The binder, an antibody Fv, covered a glycine-containing loop and the neighbouring helices and strands of a Streptomyces 4'-phosphopantetheinyl transferase family protein. This surface combined hydrophobic side chains, accessible backbone and a cluster of charged residues.

Target sequence: PRPPPHGRPALRTPGVGTPGVHFSLSHSGGLVLVALAGAPVGVDVEGLATAQAVLSARSALHVAERDELTLLPAHERPAAFTRAWVRKEAYLKGLGTGLVRDPALDYVGTGPLPVAPAPDWTLRDVLVPAGYAAAVALRSA

Starting Fv: VH: QVQLVQSGAEVKKPGSSVKVSCKASGYTVSDHALHWVRQAPGQGLEWIGYILPEEGETEYNQKFKDKATITADESTNTAYMELSSLRSEDTAVYYCARFEHDKDYWGQGTLVTVSS VL: DIQMTQSPSTLSASVGDRVTITCSASSSVSWVHWYQQKPGKAPKLLIYTIVFLASGVPARFSGSGSGTEFTLTISSLQPDDFATYYCHQAKNGIPTFGQGTKVEVK

Modelled complex:
Amino acid sequence: PRPPPHGRPALRTPGVGTPGVHFSLSHSGGLVLVALAGAPVGVDVEGLATAQAVLSARSALHVAERDELTLLPAHERPAAFTRAWVRKEAYLKGLGTGLVRDPALDYVGTGPLPVAPAPDWTLRDVLVPAGYAAAVALRSA
Amino acid sequence: QVQLVQSGAEVKKPGSSVKVSCKASGYTVSDHALHWVRQAPGQGLEWIGYILPEEGETEYNQKFKDKATITADESTNTAYMELSSLRSEDTAVYYCARFEHDKDYWGQGTLVTVSS
Amino acid sequence: DIQMTQSPSTLSASVGDRVTITCSASSSVSWVHWYQQKPGKAPKLLIYTIVFLASGVPARFSGSGSGTEFTLTISSLQPDDFATYYCHQAKNGIPTFGQGTKVEVK
């Protein structure tokens, strides 16, 4: 559903929607992604996580994403984890919360299609060379 | 490139206050959370609090909630931390920092010395 | 608040040694980050989310762990690695740091 409990009463006088250039940058393995937009934007690129890294870092995923990984064959888990991870990082960078917001709070999916965690955000995978995953998140006006 | 540049060192008497500035460049300060961290001489890192400039929300370490006030001014792209009722144990280097999950940005630090 | 306790507090080592630093959380956390700090300088992110190397960090650094126990390892200590290391967590948006581990020349 649309999230706007419109007039989130009394919570803010937003700087949200103030015009400006928004910027996001990500590096991995000689790849650089840069995003520029007229609205909040985030981008992330990573090489495939190792099987050991997946085991260690799965606690940073949403519980449903952890369940999805458990249902996959072991050899498919690194790619699925890495897709979810770059999607989460892109979204969190776009929000600007950094470490303040726990990545486990937002579902973005481990499967082939990303799911935007909020209706005022677009979340898309970015085409990158084999062995990498990347995503971009952009807030709608 | 993102940079955080802090105001210079301060020498203060007990009971007074100090306001440390942190000027951001390469991004808009209201777009990202900004933290303050201190380090007393020879000691570890202590988190003070953060500001979410878009909404203006702040959160403080309970130890500092009556000591520190964090603000931001979008028009000058600058964040501030004011420390009140200074005591000698408040002598420390104070950092502003922007923490991302895959990278961080730190100011150069501001030494605040509290002595009679 | 979640307390982060590092072990050891100080570690004497020689170039080429394998160095292991541990960080224990008072209750389960989703992730930890590791920072390196040299005297007179701001901390520098080394490892984020338990295992991932920050940009520009050499492959001799690695991280592992889950739940309440986390480890930073330097596989072959180099002269540039003598520094103080901190673990960091931020469950529920409230960051806490370990007290630090100073790695010094033997």
């Amino acid at each position: 559903p649309r999230p706007p409990p419109h007039g989130r009463p009394a919570l803010r006088t937003p700087g949200v929607g103030t015009p400006g250039v928004h910027f996001s940058l990500s590096h991995s393995g000689g790849l650089v992604l840069v995003a520029l937009a007229g609205a909040p934007v985030g981008v992330d690129v990573e090489g495939l996580a190792t099987a050991q890294a997946v085991l260690s870092a799965r606690s940073a995923l949403h519980v449903a994403e952890r369940d999805e990984l458990t249902l996959l064959p072991a050899h498919e888990r690194p790619a699925a984890f890495t897709r979810a991870w770059v999607r989460k990082e892109a979204y969190l960078k776009g929000l600007g919360t950094g470490l303040v917001r726990d990545p486990a709070l937002d579902y973005v999916g481990t499967g082939p299609l990303p799911v935007a965690p909020a209706p005022d955000w677009t979340l898309r995978d970015v085409l990158v060379p084999a062995g990498y995953a990347a995503a971009v998140a952009l807030r709608s006006a | 490139q993102v940079q955080l540049v802090q105001s210079g060192a301060e020498v203060k008497k007990p009971g007074s206050s100090v306001k440390v500035s942190c000027k951001a460049s390469g991004y808009t300060v209201s777009d990202h959370a900004l933290h303050w961290v201190r380090q007393a001489p020879g000691q570890g890192l202590e988190w003070i609090g953060y500001i979410l400039p878009e909404e203006g929300e702040t959160e403080y370490n309970q130890k500092f909630k009556d000591k520190a006030t964090i603000t931001a001014d979008e028009s000058t792209n600058t964040a501030y931390m004011e420390l009140s009722s200074l005591r000698s144990e408040d002598t420390a280097v104070y950092y502003c920092a922007r923490f991302e999950h895959d990278k961080d940005y730190w100011g150069q630090g501001t030494l605040v010395t509290v002595s009679s | 608040d979640i307390q982060m306790t590092q072990s050891p507090s100080t570690l004497s080592a020689s170039v080429g040694d394998r160095v292991t630093i541990t960080c224990s959380a008072s209750s389960s956390v989703s992730w930890v980050h590791w920072y390196q700090q040299k005297p007179g300088k701001a901390p520098k992110l080394l490892i984020y989310t338990i295992v991932f190397l920050a940009s520009g960090v050499p492959a001799r650094f690695s991280g592992s762990g889950s739940g309440t126990e986390f480890t930073l390892t330097i596989s072959s200590l180099q002269p540039d690695d003598f520094a103080t290391y901190y673990c960091h967590q931020a469950k529920n948006g409230i960051p806490t740091f370990g007290q630090g581990t100073k790695v010094e020349v033997k």

All structures and changes in binding were predicted by computation, and none was confirmed by measurement. Binder residues carry the prefix H: (heavy chain) or L: (light chain), target residues carry none, and numbering is sequential along each chain. Each variant was built on the template, the best design up to that point.

Scoring H:D31S+H:A33V+H:D102H suggested poorer binding. H:V33 added packing against V100, but H:S31 lost the hydrogen bond to H22. H:H102 removed a negative charge near D44 and E46 while giving up the salt bridge to K93. Contacts from H:L52 to V100 and H:E54 to R139 also disappeared, so the losses may have outweighed the gains.

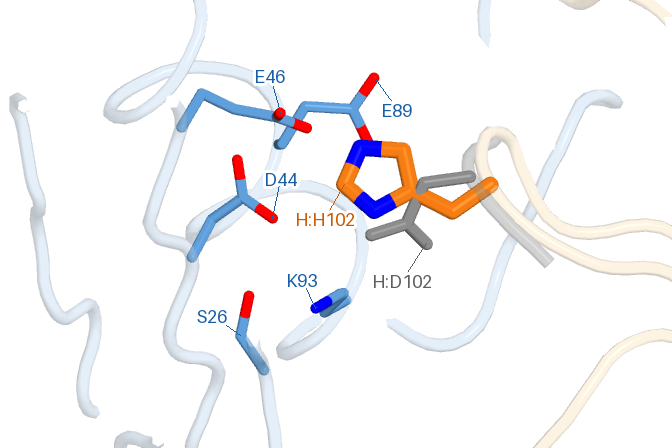
H:D102H beside D44, E46, E89 and K93, with the old side chain gray, the new one orange and target residues blue. Each close-up shows one of several predicted models, with close polar atoms joined by dashes; the text goes by what most predictions agree on, which may be fewer bonds.

Our model estimated that H:Y50N+L:F52Y greatly diminished binding. The smaller H:N50 scarcely reached V100, and L:Y52 lay against W85 instead of A57 and F81. Heavy-chain hydrogen bonds to the backbone of G98 and L99 were also lost, suggesting a looser grip on the loop.

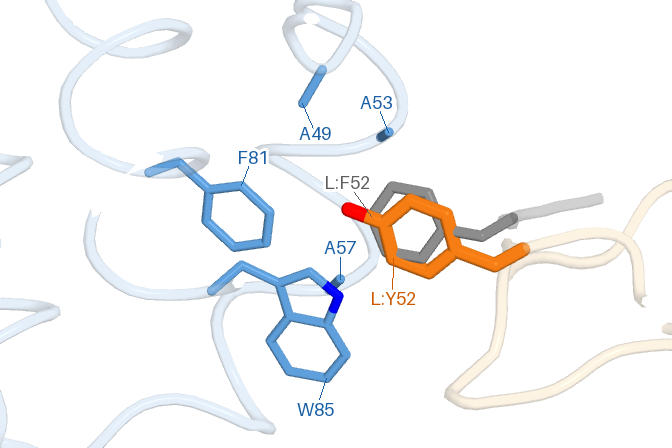
L:F52Y with A53, A57, F81 and W85.

H:H32Y+H:A33V+H:E57K amounted to a predicted downgrade in binding. H:Y32 rested on G96 as histidine had, and position H:57 made no lasting contact with either side chain. H:V33 gained V100 while H:L52 lost it, an exchange that did not clearly explain the decline.

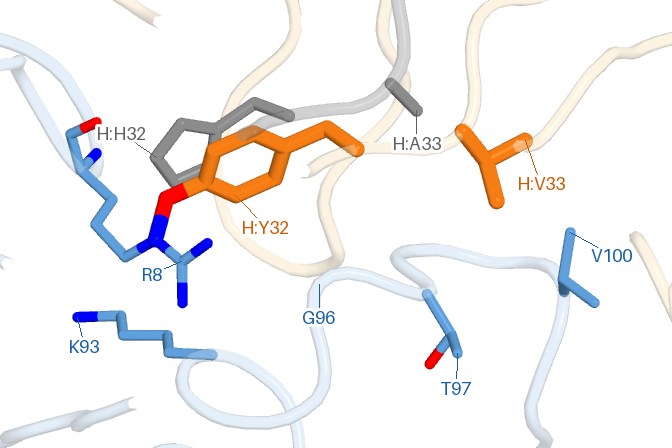
H:A33V and H:H32Y near G96, T97 and V100.

H:E54Y+L:W31R: a better binder, by prediction. H:Y54 traded the R139 salt bridge for a backbone hydrogen bond with R12 and packing against P14. L:R31 kept the tryptophan's contact with P103 and added a hydrogen bond to the L99 backbone, a role suited to arginine's long, donor-rich side chain. Either substitution could have been responsible, and both entered the template.

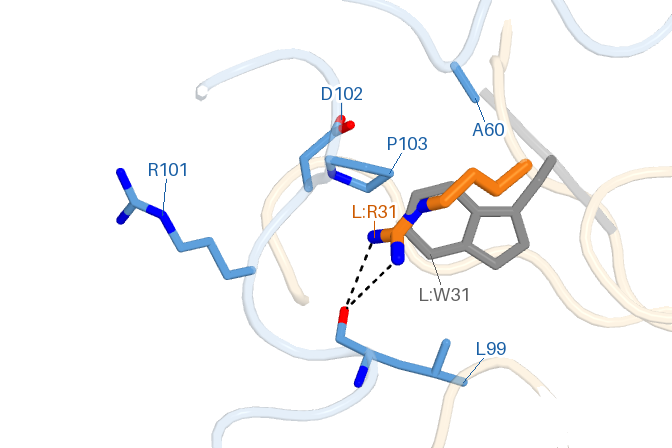
L:W31R with L99, D102 and P103.

Scoring H:G56A+L:R31P+L:I50L suggested much poorer binding. Proline, which has no hydrogen-bond donor, retained P103 but lost the bond to L99. L:L50 only grazed S56, where isoleucine had packed, and position H:56 stayed out of steady contact. The Fv also shifted on the target, so the damage may have extended beyond these sites.

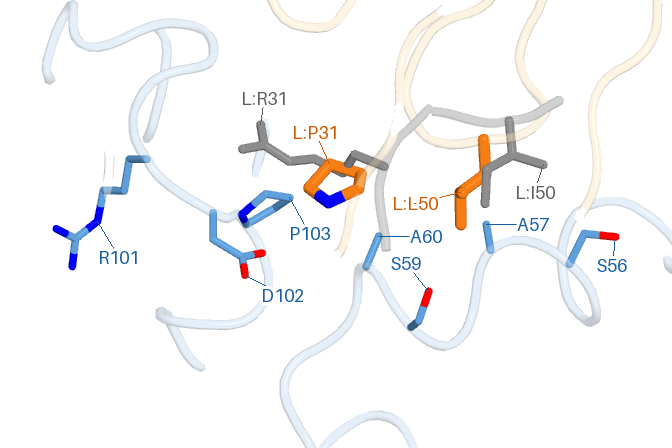
L:R31P and L:I50L with S56, A57, S59 and P103.

Our model estimated that H:H32V+L:F52V+L:S55N weakened binding. H:V32 and L:N55 preserved the contacts with G96 and H27, respectively. L:V52, however, lost the phenylalanine's packing against A57, F81 and W85, and the Fv moved. Valine was probably too small to span this hydrophobic patch.

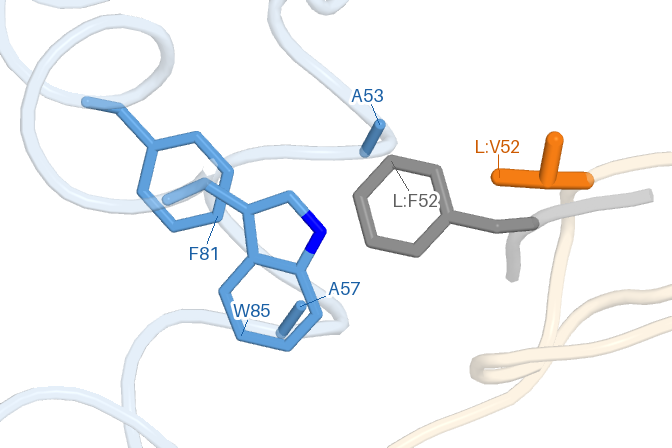
L:F52V with A57, F81 and W85.

H:H32S+L:R31K was best read as a downgrade in predicted binding. H:S32 retained little of the contact with G96. L:K31 kept the positive charge and the P103 contact but lost the hydrogen bond to L99, suggesting that charge alone did not reproduce arginine's role.

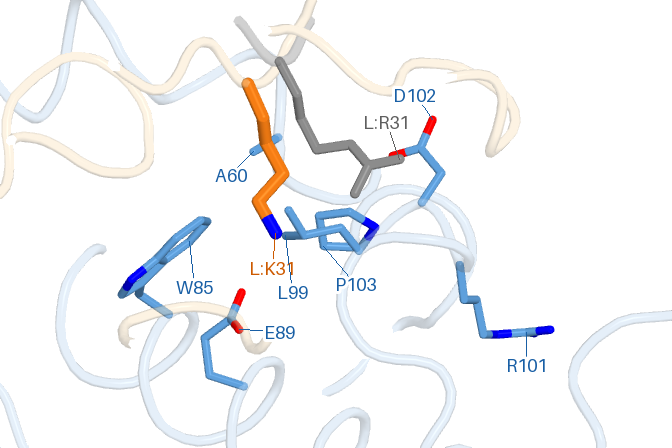
L:R31K near L99, D102 and P103.

L:F52I+L:A90M: a worse binder in the model. L:M90 packed against L99 and V100, where alanine had only brushed L99. Yet L:I52 left the A57, F81 and W85 patch, the Fv shifted, and L:T49, L:I50 and L:V51 all lost their packing. The phenylalanine ring may have helped seat this whole light-chain loop.

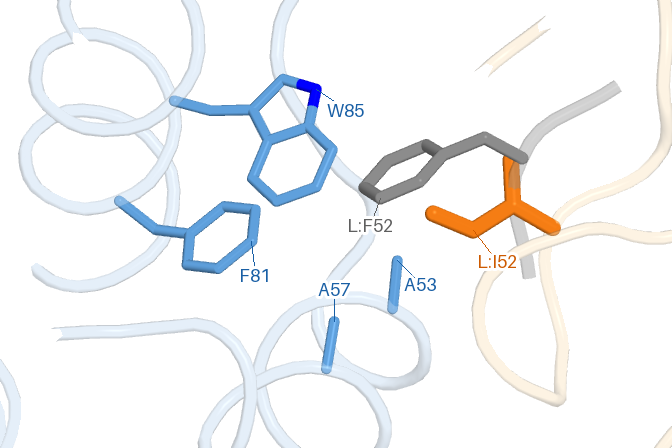
L:F52I with A53, A57, F81 and W85.

Scoring H:D31S+H:F99L suggested essentially unchanged binding, and the template was retained. Position H:31 touched the target only lightly before and after. H:L99 preserved both the backbone hydrogen bond and the packing with target L99, so an aromatic ring seemed unnecessary there. A new salt bridge from L:R31 to D102 brought no evident net benefit.

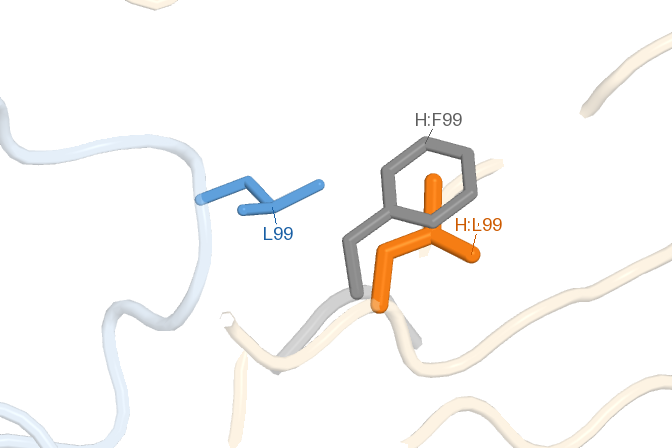
H:F99L beside target L99.

Our model estimated that L:S30N+L:R31Y+L:A54G left binding about the same. L:N30 replaced packing against S59 with hydrogen bonds to S59 and D102, while L:Y31 lay against A60 and P103 but lost the bond to L99. Position L:54 remained out of steady contact. Gain and loss may have cancelled, and the variant was not carried forward.

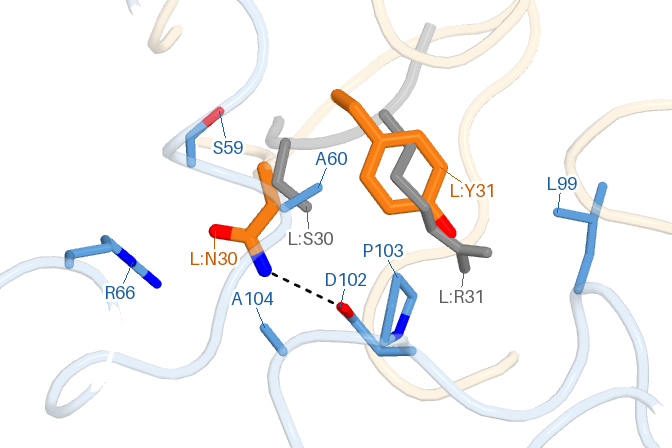
L:R31Y and L:S30N with S59, A60, L99, D102 and P103.

L:R31N+L:F52L represented a computed downgrade in binding. The short L:N31 lost the bond to L99 and most of the P103 contact. L:L52 reached W85 but no longer A57 or F81, and L:I50 came away from S56. Both replacements apparently covered too little surface.

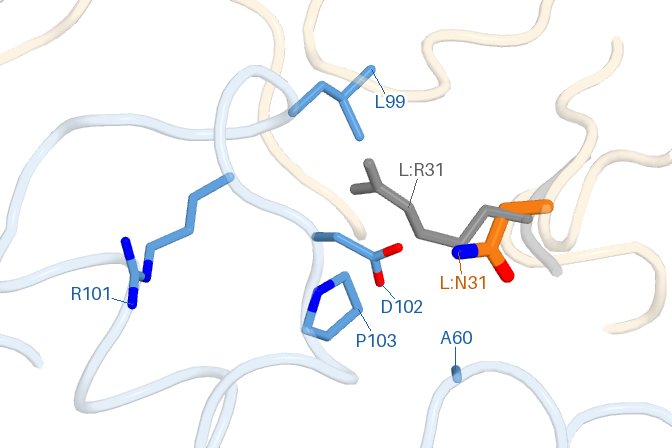
L:R31N with A60, L99 and P103.

H:L52I+H:E55Y: a predicted worse binder. H:I52 still met V100. Where glutamate had grazed R12, H:Y55 packed against P9 and T97 and hydrogen-bonded to the L95 backbone. Despite these and other gains, H:A33 lost T97 and H:P53 lost G96, so the tyrosine may have displaced more useful contacts.

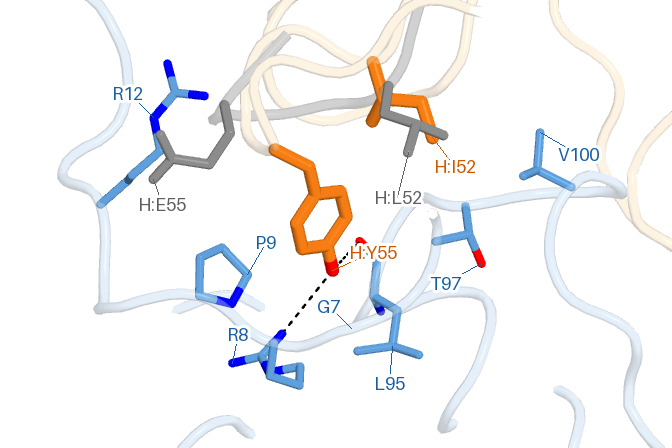
H:E55Y and H:L52I with P9, R12, L95, T97 and V100.

Scoring H:A33T+H:L52I+L:R31Y suggested poorer binding. H:T33 exchanged packing against T97 for a hydrogen bond to its backbone, H:I52 lost V100, and L:Y31 kept P103 without bonding to L99. Tyrosine at L:31 had also appeared in a neutral variant, so the decline could not be assigned to it alone.

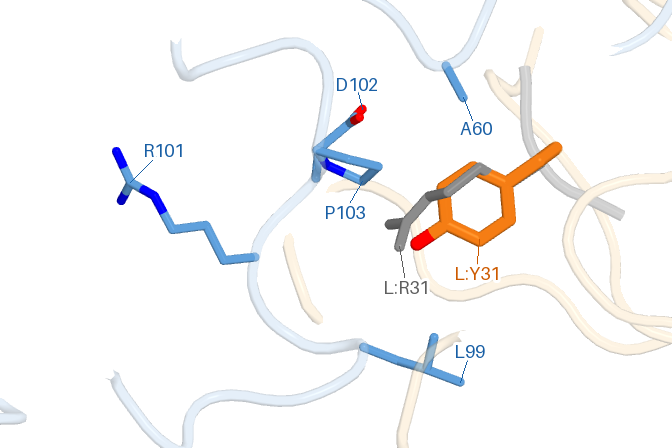
L:R31Y near L99, D102 and P103.

Our model estimated that H:F99L+L:S30N boosted binding, and this variant became the template. H:L99 again preserved the phenylalanine's contacts. L:N30 kept serine's packing against S59 and added a backbone hydrogen bond with it, plus a hydrogen bond to D102, while H:D31 regained its bond to H22. Both substitutions had occurred in neutral variants; the asparagine's bonds plausibly helped here because L:R31 was retained.

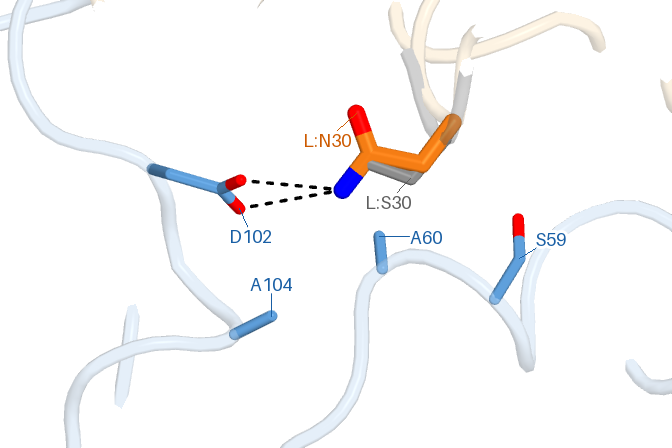
L:S30N with S59, A60, D102 and A104.

H:A33V+H:D102H+L:A90T counted as a predicted upgrade to binding, and all three substitutions were kept. H:V33 held its contacts with G96 and T97 and took over V100 from H:L52. H:H102 gave up the K93 salt bridge but hydrogen-bonded to D44 and packed against E89, probably easing repulsion in this acidic cluster. L:T90 packed against L99, which alanine had hardly reached. Elsewhere, H:E100 met G98 and L:R31 formed a salt bridge with target D102. The two heavy-chain substitutions had fared worse alongside H:D31S on the starting Fv, so their value seemed to depend on context.

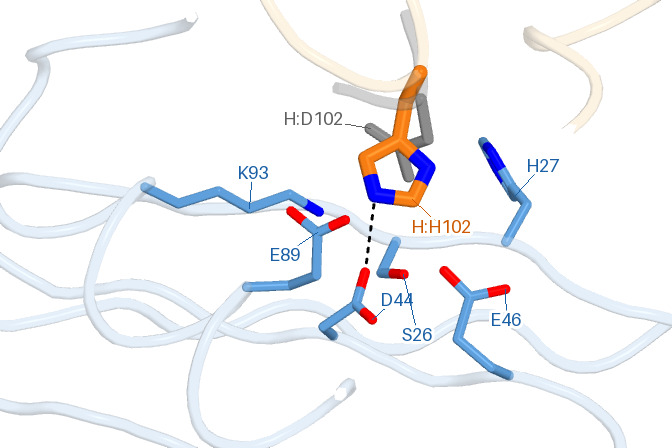
H:D102H with D44, E46, E89 and K93.

The best design overall was H:A33V+H:E54Y+H:F99L+H:D102H+L:S30N+L:W31R+L:A90T. It was predicted to bind far better than the starting Fv, and its interface was modelled with confidence.

Final Fv: VH: QVQLVQSGAEVKKPGSSVKVSCKASGYTVSDHVLHWVRQAPGQGLEWIGYILPYEGETEYNQKFKDKATITADESTNTAYMELSSLRSEDTAVYYCARLEHHKDYWGQGTLVTVSS VL: DIQMTQSPSTLSASVGDRVTITCSASSSVNRVHWYQQKPGKAPKLLIYTIVFLASGVPARFSGSGSGTEFTLTISSLQPDDFATYYCHQTKNGIPTFGQGTKVEVK

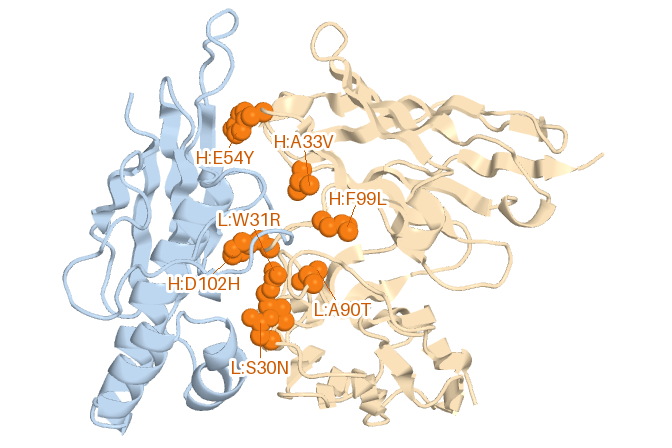
The final complex, with the target pale blue, the binder pale orange and side chains that differ from the start as orange spheres.

No substitution was tested alone, so the preferences at each position remained inferences. The predictions favored gripping the G96 to V100 loop through backbone hydrogen bonds and snug packing, with valine at H:33, tyrosine at H:50, leucine or phenylalanine at H:99 and threonine at L:90. Around that core, they favored arginine at L:31 to reach the L99 backbone and D102, asparagine at L:30 to bond with S59 and D102, and tyrosine at H:54 against P14. Histidines at H:101 and H:102 suited the acidic cluster in the final design, and phenylalanine at L:52 suited A57, F81 and W85.

The predictions disfavored every variant that replaced L:F52 or H:H32, and those with proline, lysine or asparagine at L:31 or isoleucine at H:52. Extra contacts from larger side chains at H:55 and L:90 did not pay when established packing nearby was lost.